# An antibody Fv against an excisionase-family DNA binding domain

A tyrosine juts from a helix of the target, the DNA binding domain of an excisionase-family protein. Around it lie a few small hydrophobic side chains and several arginines.

Target sequence: MDEKLLYRVSDVAACLSLSRTKVYELVRSGTLPSVRIGSTRRVRGADLAAYVDSLERVSAEVLAEAVVAR

Starting antibody Fv: VH: QVQLVQSGGEVKKPGASVKVSCKASGYTSRLQEISWVRQAPGQGLEWMGWIDDSGDFIKYAQKVQGRVSMTIDTHTSTANMELRSLRSDDTAVYYCAKPRPGSGNGFTEGGLDVWGQGTTVTVSS VL: DVVMTQSPLSLPVTLGQPASISCRSSQSLLNSNGNNYLSWFQQRPGQSPRRLIYKASNRDSGVPDRFSGSGSGTDFTLKISRVEAEDVGVYYCMQDLHVPLTFGGGTKVEIK

Modelled complex:
Amino acid sequence: MDEKLLYRVSDVAACLSLSRTKVYELVRSGTLPSVRIGSTRRVRGADLAAYVDSLERVSAEVLAEAVVAR
Amino acid sequence: QVQLVQSGGEVKKPGASVKVSCKASGYTSRLQEISWVRQAPGQGLEWMGWIDDSGDFIKYAQKVQGRVSMTIDTHTSTANMELRSLRSDDTAVYYCAKPRPGSGNGFTEGGLDVWGQGTTVTVSS
Amino acid sequence: DVVMTQSPLSLPVTLGQPASISCRSSQSLLNSNGNNYLSWFQQRPGQSPRRLIYKASNRDSGVPDRFSGSGSGTDFTLKISRVEAEDVGVYYCMQDLHVPLTFGGGTKVEIK
């Protein structure tokens, strides 16, 4: 990730390859923590990295099981 | 502690527009998100859209897409919803509603825990 | 869109007896953080909706403890342990994990 201290919502959407709507769902649910400067919303770089680190990997074993289950 | 107070009811003709206001009051009345929900007579609740205070997150329900505009003014703690090209099936009570702020910088326990009193909009042909 | 299906649509109940309302979603409401984003609302005649339960099972402040929510994933239940006269109204479930936010069709609770 680029080493910004604070990310704009549009930056987060681009970094994660997600829609703005999906980023808002994550922020609204508290899954991705955010901060405010007045009415301006930002995401701390550390929190963005922690969110990515929290994601579970899809293993080749899980994918193989899904194909067999067809 | 937080109340949402809406503008008064309106009677409109088909083709007109209506603007419903929603003002937060109370000690911690910082508006960060507003949803608009309507209820036609004798019907259930229908979500119309939401907006946040940053202006980055605006989403309208597909049924009203193109006819609706929503704003939040954080200085006055006032949200507005405008619905254009009114039809008789837009007759409803219109509610503003918001989630309660969570801990920290302010979001969000989820749900719509604070509701305005409702604004009746009647569209008569 | 996530479809929210409530049952029953009408629930006549005797004062002091329990009532149970079901809500089923077409998609899971269980988020990766372990929370279910399902709320229950009460709408008394002529009033705005009032939230009773958030995140499937948490009662809002000031909500009587005779109201309880349970369930996870796609199946949720609101229970009233002993119905009182002031419990008359329409009850709605709502999900706010997925956009657009969607409501169930409502369950009308009335005293028979």
């Amino acid at each position: 990730m680029d080493e910004k201290l604070l990310y704009r919502v549009s930056d987060v959407a681009a970094c994660l390859s997600l829609s703005r709507t999906k980023v808002y769902e994550l922020v609204r649910s508290g899954t991705l923590p955010s901060v405010r400067i007045g009415s301006t919303r930002r995401v701390r770089g550390a929190d963005l990295a922690a969110y990515v680190d929290s994601l579970e990997r899809v293993s080749a074993e899980v994918l193989a099981e899904a194909v067999v289950a067809r | 502690q937080v109340q949402l107070v809406q503008s008064g009811g309106e009677v409109k003709k088909p083709g007109a527009s209506v603007k419903v206001s929603c003002k937060a009051s109370g000690y911690t009345s910082r508006l960060q998100e507003i949803s608009w929900v309507r209820q036609a007579p004798g019907q259930g609740l229908e979500w119309m859209g939401w907006i946040d205070d940053s202006g980055d997150f605006i989403k309208y329900a597909q049924k009203v897409q193109g006819r609706v505009s929503m704003t939040i003014d954080t200085h006055t703690s006032t949200a507005n919803m405008e619905l254009r090209s009114l039809r008789s099936d837009d007759t409803a009570v219109y509610y503003c509603a918001k989630p309660r702020p969570g801990s920290g910088n302010g979001f969000t326990e989820g749900g719509l825990d604070v509701w305005g009193q409702g604004t009746t909009v009647t569209v008569s042909s | 869109d996530v479809v929210m299906t409530q049952s029953p649509l009408s629930l006549p109940v005797t004062l002091g007896q329990p009532a149970s309302i079901s809500c089923r979603s077409s998609q899971s409401l269980l988020n990766s953080n372990g929370n279910n984003y399902l709320s229950w609302f009460q709408q008394r005649p002529g009033q705005s909706p009032r939230r009773l339960i958030y995140k499937a099972s948490n009662r809002d402040s000031g909500v009587p403890d005779r109201f309880s929510g349970s369930g996870s994933g796609t199946d949720f239940t609101l229970k009233i342990s002993r119905v009182e006269a002031e419990d008359v109204g329409v009850y709605y479930c709502m999900q706010d994990l997925h956009v657009p936010l969607t409501f169930g069709g409502g369950t009308k609770v009335e005293i028979k």

Numbering runs sequentially along each chain. Antibody residues are marked heavy or light, and unmarked residues belong to the target. All structures and outcomes here were computed by a prediction model, not measured in an assay.

In the starting model, heavy W50, D52 and F57 gathered around that tyrosine, Y24. One helical turn away, R28 formed salt bridges with heavy E33 and light D96, while R41, on a strand, paired with heavy D52. Each variant was built on and compared with the best design so far, called the reference.

## 1. Heavy D56S

Heavy D56S came out about level in the prediction. The aspartate, in CDR-H2, had only grazed V9 and R20, and the serine made a backbone hydrogen bond to R20. The charge seemed dispensable in this setting, and the starting design remained the reference.

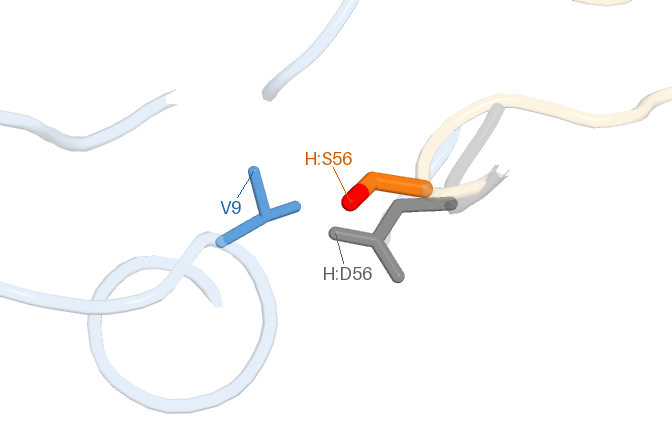
Heavy D56S beside target V9, with the old side chain gray, the new one orange and target residues blue. Each close-up shows one of several predicted models, with close polar atoms joined by dashes; the text goes by what most predictions agree on, which may be fewer bonds.

## 2. Light V99I

The prediction could hardly separate light V99I from the reference. Both side chains rested against T21 and E25 from CDR-L3, with the same backbone hydrogen bond to E25. The extra carbon found no new partner, and valine stayed.

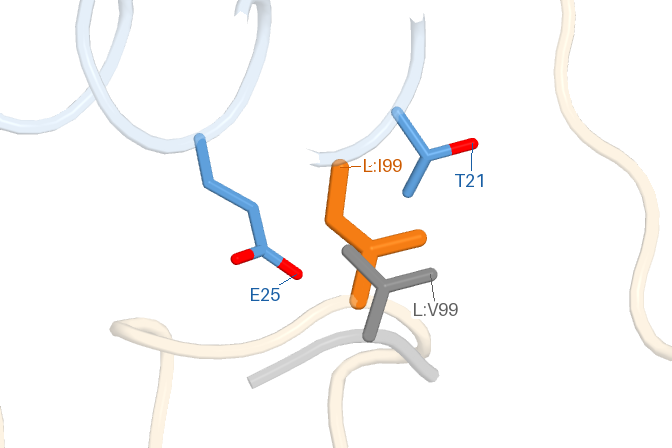
Light V99I with target T21 and E25.

## 3. Heavy F107Q

Heavy F107Q also finished roughly even. In CDR-H3, the phenylalanine had lain against R28 and R41, whereas the glutamine touched G30. Aromatic rings often pair well with arginine, but this one apparently contributed little. The replacement was not kept.

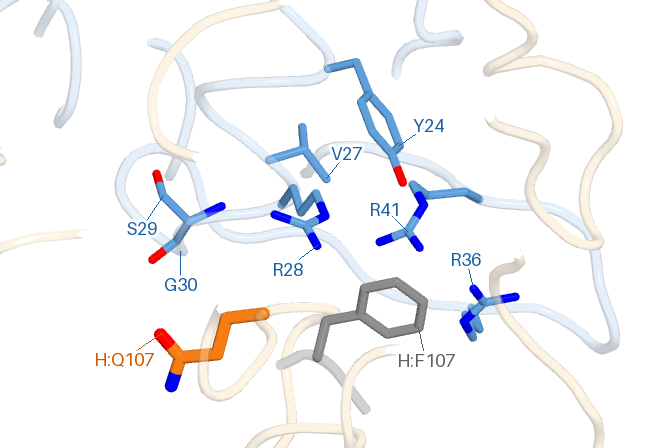
Heavy F107Q among target Y24, V27, R28, S29, G30, R36 and R41.

## 4. Heavy G111R

Heavy G111R came out behind in the prediction. The CDR-H3 glycine had hydrogen-bonded to R28 through its backbone, and the variant could not be placed reliably on the target. A bulky cation beside R28 plausibly brought crowding and repulsion, so glycine stayed.

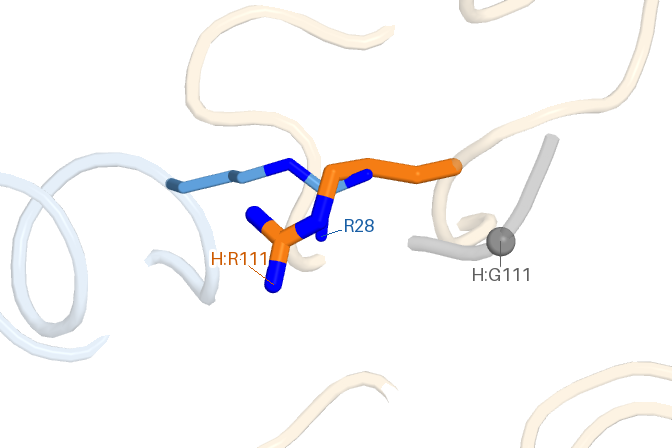
Heavy G111R near target R28, with the variant laid onto the earlier design's pose.

## 5. Heavy G55L

With heavy G55L, the design came out ahead. The CDR-H2 glycine had made no lasting contact, but leucine nestled against V9, Y24, V27 and R41, probably covering a hydrophobic patch that had been left open.

The surroundings shifted too. Heavy W50 and D52 took over hydrogen bonding to Y24 from heavy E33, which also stopped leaning on R28. Heavy Q32 reached the S39 backbone, and heavy D53 lost its salt bridge to R36. This variant became the reference.

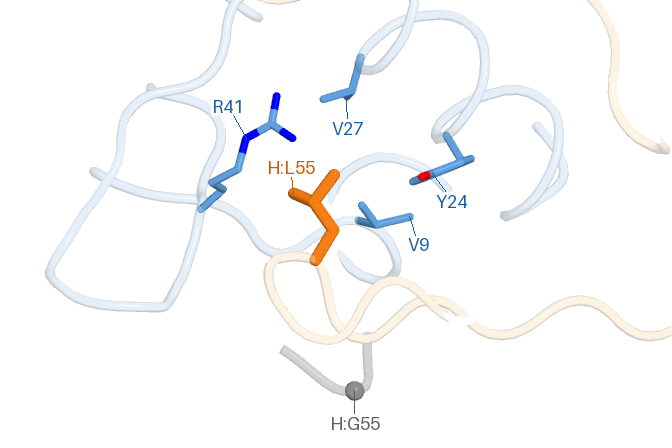
Heavy G55L with target V9, Y24, V27 and R41, the old binder laid onto the new pose.

## 6. Heavy T108Y

Heavy T108Y left the prediction essentially unchanged. The CDR-H3 threonine had by now only brushed R28, while tyrosine settled against it. However, light D96 lost its salt bridge to that arginine, so gain and loss may have cancelled. The reference stood.

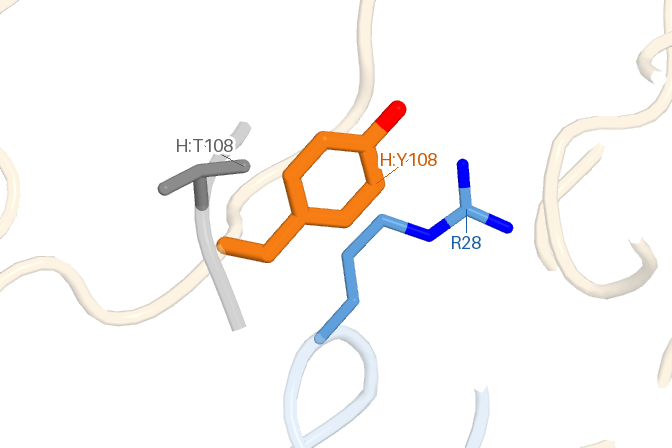
Heavy T108Y beside target R28.

## 7. Heavy F57L, light D96A/L97Y

Heavy F57L with light D96A/L97Y fell far behind, and the model found no dependable placement. In the reference, heavy F57 covered R20, T21 and Y24, light D96 paired with R28, and light L97 skimmed E25 and S29. Losing the ring, losing the charge or adding bulk could each have mattered. None was carried forward.

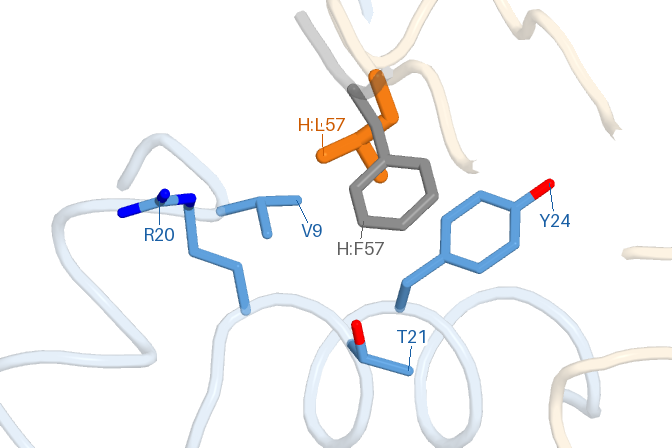
Heavy F57L with target V9, R20, T21 and Y24.

## 8. Heavy D56G

The prediction put heavy D56G behind the reference. The backbone hydrogen bond to R20 survived, so the contacts did not explain the drop. Since serine had been tolerated earlier, glycine's flexibility was a likelier cause than the missing charge. Aspartate stayed.

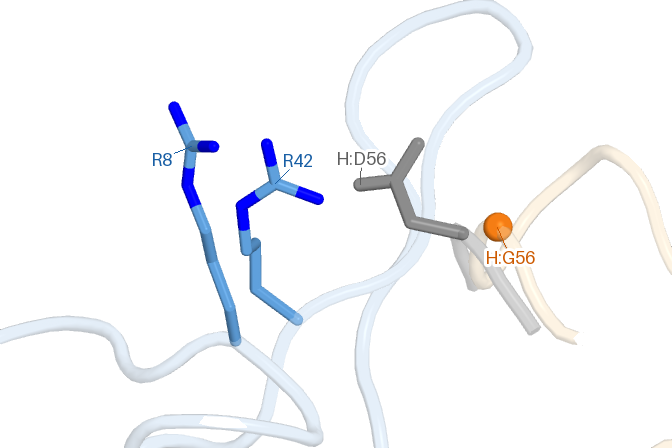
Heavy D56G near target R8 and R42.

## 9. Light D96E

Light D96E came out about even. The longer acid preserved the CDR-L3 salt bridge to R28 and added a backbone hydrogen bond to it. Either acid seemed to fit, and the reference kept aspartate.

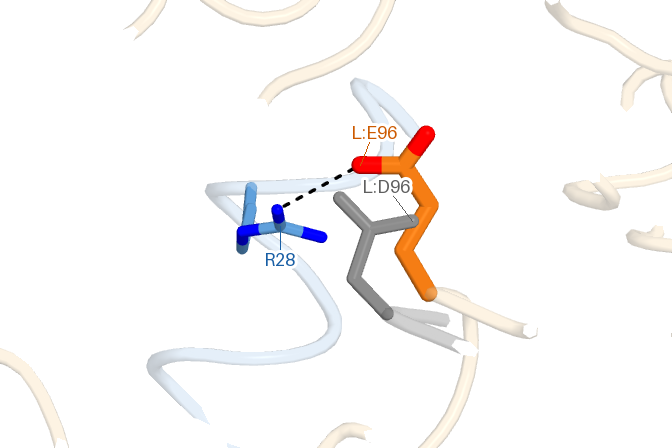
Light D96E with target R28.

## 10. Heavy D56E, light Y37F/H98Y

Heavy D56E together with light Y37F/H98Y moved ahead in the prediction. Heavy E56 kept the backbone bond to R20 and formed salt bridges with R8 and R42, presumably because glutamate reaches farther than aspartate.

In CDR-L1, light F37 lay against S29, where the tyrosine no longer had a stable contact. Light Y98 rested on E25, which the histidine had scarcely reached, and light N33 gained a hydrogen bond to the G30 backbone. No replacement could be credited alone, and all three entered the reference.

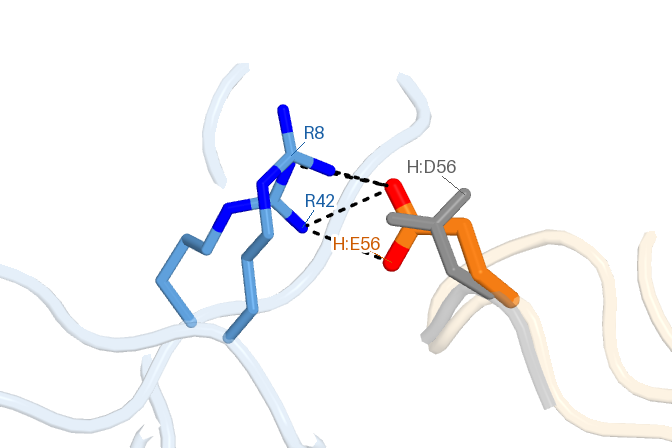
Heavy D56E with target R8 and R42.

## 11. Heavy W50Y/K59H, light Y98N

Combining heavy W50Y/K59H with light Y98N gave a near tie. Heavy Y50 still touched Y24 but lacked tryptophan's hydrogen bond to it and its contact with R28. Heavy position 59 stayed at the fringe of T21, and light N98 traded packing against E25 for a hydrogen bond. The set was tolerated but not adopted.

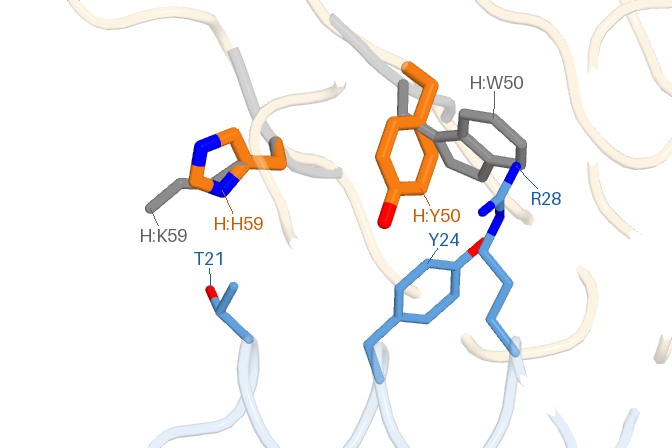
Heavy W50Y/K59H with target T21, Y24 and R28.

## 12. Heavy P101Y/T108Y

Heavy P101Y/T108Y came out ahead. Neither CDR-H3 position had held a persistent contact in the reference. Now heavy Y101 hydrogen-bonded to R41, heavy Y108 lay against R28, and heavy E33 regained its bond to Y24. Light D96 lost its packing and salt bridge with R28, and heavy F57 left R20.

Heavy T108Y alone had been neutral, which pointed toward heavy Y101 or the pairing, although that test used an earlier reference. Both tyrosines were kept.

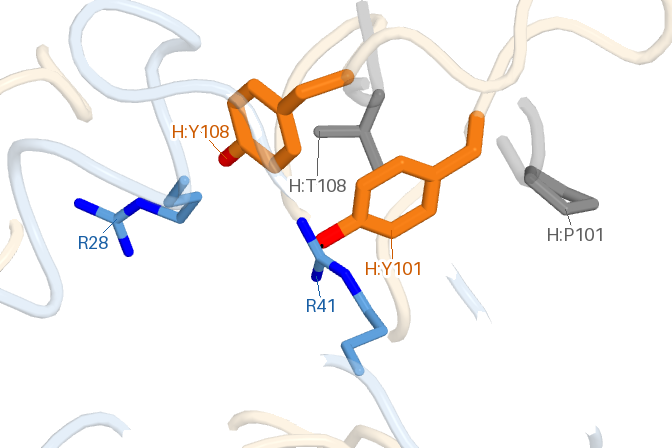
Heavy P101Y/T108Y with target R28 and R41.

## 13. Heavy S54M/F57V, light F37Y

Heavy S54M/F57V plus light F37Y landed far behind, without a trustworthy bound structure. In the reference, heavy S54 sat against R41 and shared a backbone-to-backbone hydrogen bond with it, heavy F57 covered T21 and Y24, and light F37 met S29. Methionine may have crowded the strand, or valine may have left Y24 poorly covered. All three were discarded.

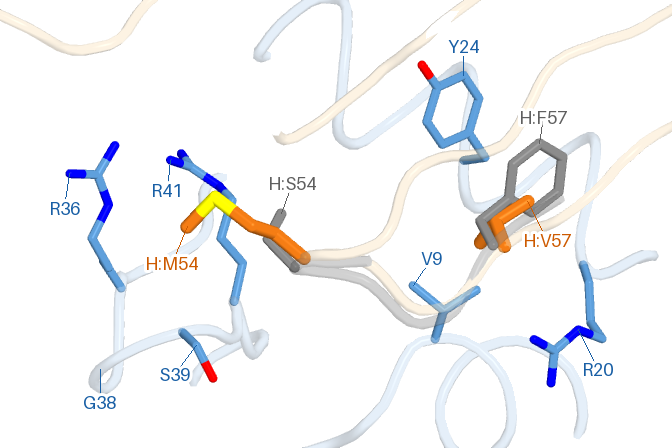
Heavy S54M/F57V with target V9, R20, Y24, R36, G38, S39 and R41.

## 14. Heavy D52V, light S32H/D96Y

The prediction placed heavy D52V with light S32H/D96Y far behind. Valine still touched Y24 but could supply neither aspartate's hydrogen bond to it nor the salt bridge to R41. Heavy W50 also lost its bond to Y24, and heavy Q32 its bond to R36.

Light H32, like serine, hardly reached T31, while light Y96 kept the backbone bond to R28 and added packing. The weakened polar network around Y24 was a plausible but unisolated cause. The reference stood.

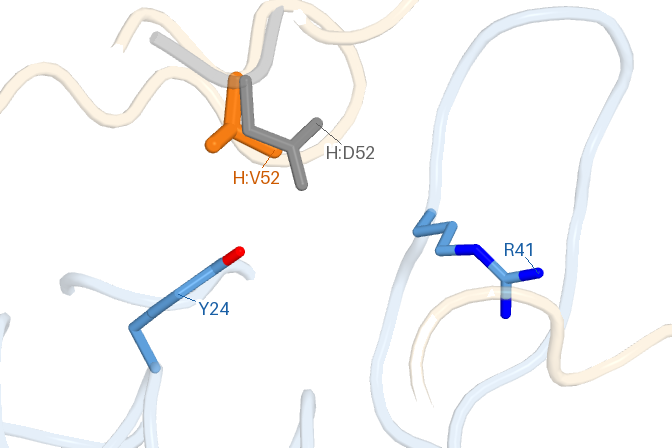
Heavy D52V with target Y24 and R41.

## 15. Light P100S

Light P100S came out ahead in the prediction. Neither proline nor serine made a sustained target contact, so the effect was presumably indirect, perhaps through a more pliable CDR-L3. Neighbouring light V99 shifted from T21 to Y24, and light N33 left the G30 backbone to replace light N31 as the partner of T31. Serine joined the reference.

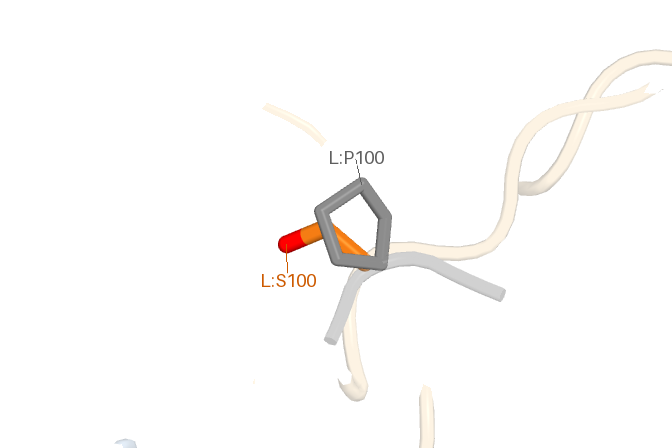
Light P100S, with no target residue close enough to be drawn.

## 16. Heavy L55N/F57L

Heavy L55N/F57L finished far behind. The asparagine made a backbone hydrogen bond to R20 but gave up leucine's packing against V9, Y24, V27 and R41. Heavy L57 touched R20 and Y24, where phenylalanine had covered T21 and Y24.

Hydrogen bonds rearranged as well, with gains for heavy Y101 and G106 and losses for heavy Q32 and W50. The new bonds apparently could not make up for uncovering the hydrophobic patch, and both replacements were dropped.

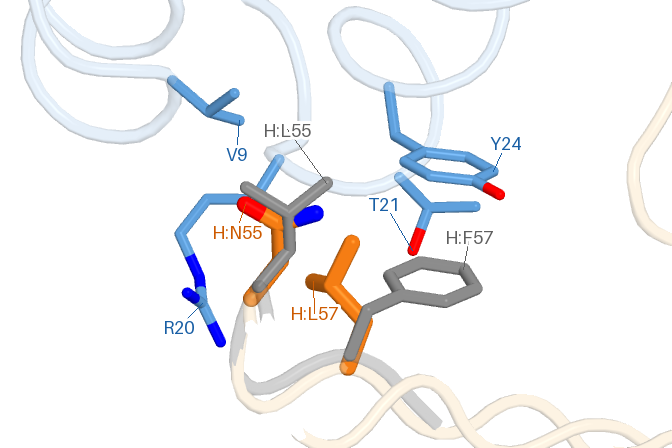
Heavy L55N/F57L with target V9, R20, T21 and Y24, the old binder laid onto the new pose.

## 17. Heavy E33M

Heavy E33M made no clear difference to the prediction. The CDR-H1 glutamate had hydrogen-bonded to Y24, which methionine only grazed. Heavy Q32 lost its hydrogen bonds and heavy D52 its salt bridge, perhaps offset by new packing from heavy R30, K59 and F107. Glutamate stayed.

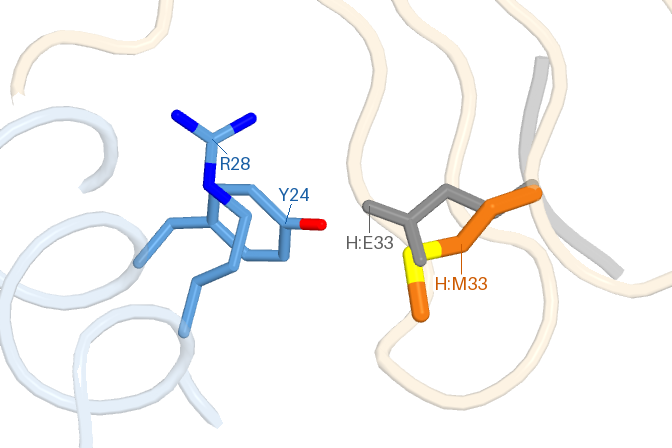
Heavy E33M with target Y24 and R28.

## The final design and what the target favors

The best design was variant 15, carrying heavy G55L/D56E/P101Y/T108Y and light Y37F/H98Y/P100S. It came out far ahead of the start, with a confidently predicted interface.

Final sequence: VH: QVQLVQSGGEVKKPGASVKVSCKASGYTSRLQEISWVRQAPGQGLEWMGWIDDSLEFIKYAQKVQGRVSMTIDTHTSTANMELRSLRSDDTAVYYCAKPRYGSGNGFYEGGLDVWGQGTTVTVSS VL: DVVMTQSPLSLPVTLGQPASISCRSSQSLLNSNGNNFLSWFQQRPGQSPRRLIYKASNRDSGVPDRFSGSGSGTDFTLKISRVEAEDVGVYYCMQDLYVSLTFGGGTKVEIK

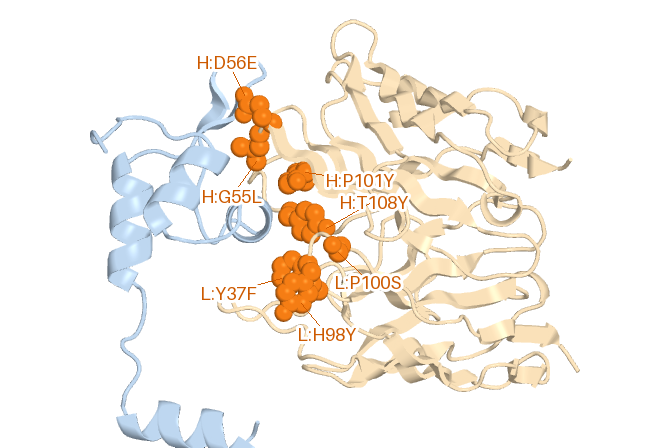
The whole final complex, with the target pale blue, the binder pale orange and side chains that differ from the start as orange spheres.

The predictions favored an interface centred on Y24 and carried largely by CDR-H2. The clearest preference was for a hydrophobic side chain, leucine, at heavy 55, covering V9, Y24, V27 and R41. Beside it sat an aromatic at heavy 50 and phenylalanine at heavy 57. Every variant that shrank heavy F57 fell far behind, though always alongside other replacements.

Around this core, the favored designs met arginines with acids or rings: heavy D52 at R41, heavy E56 at R8 and R42, and heavy Y108 at R28. Heavy Y101 arrived with a gain, but its bond to R41 did not persist in the final model. A small heavy S54 paired with the strand backbone. On the light chain, F37 and Y98 covered S29 and E25, and serine beat proline at position 100.

The predictions argued against arginine at heavy 111 and glycine at heavy 56. With less certainty, they also disfavored a polar residue at heavy 55, a bulky one at heavy 54 and loss of the acid at heavy 52.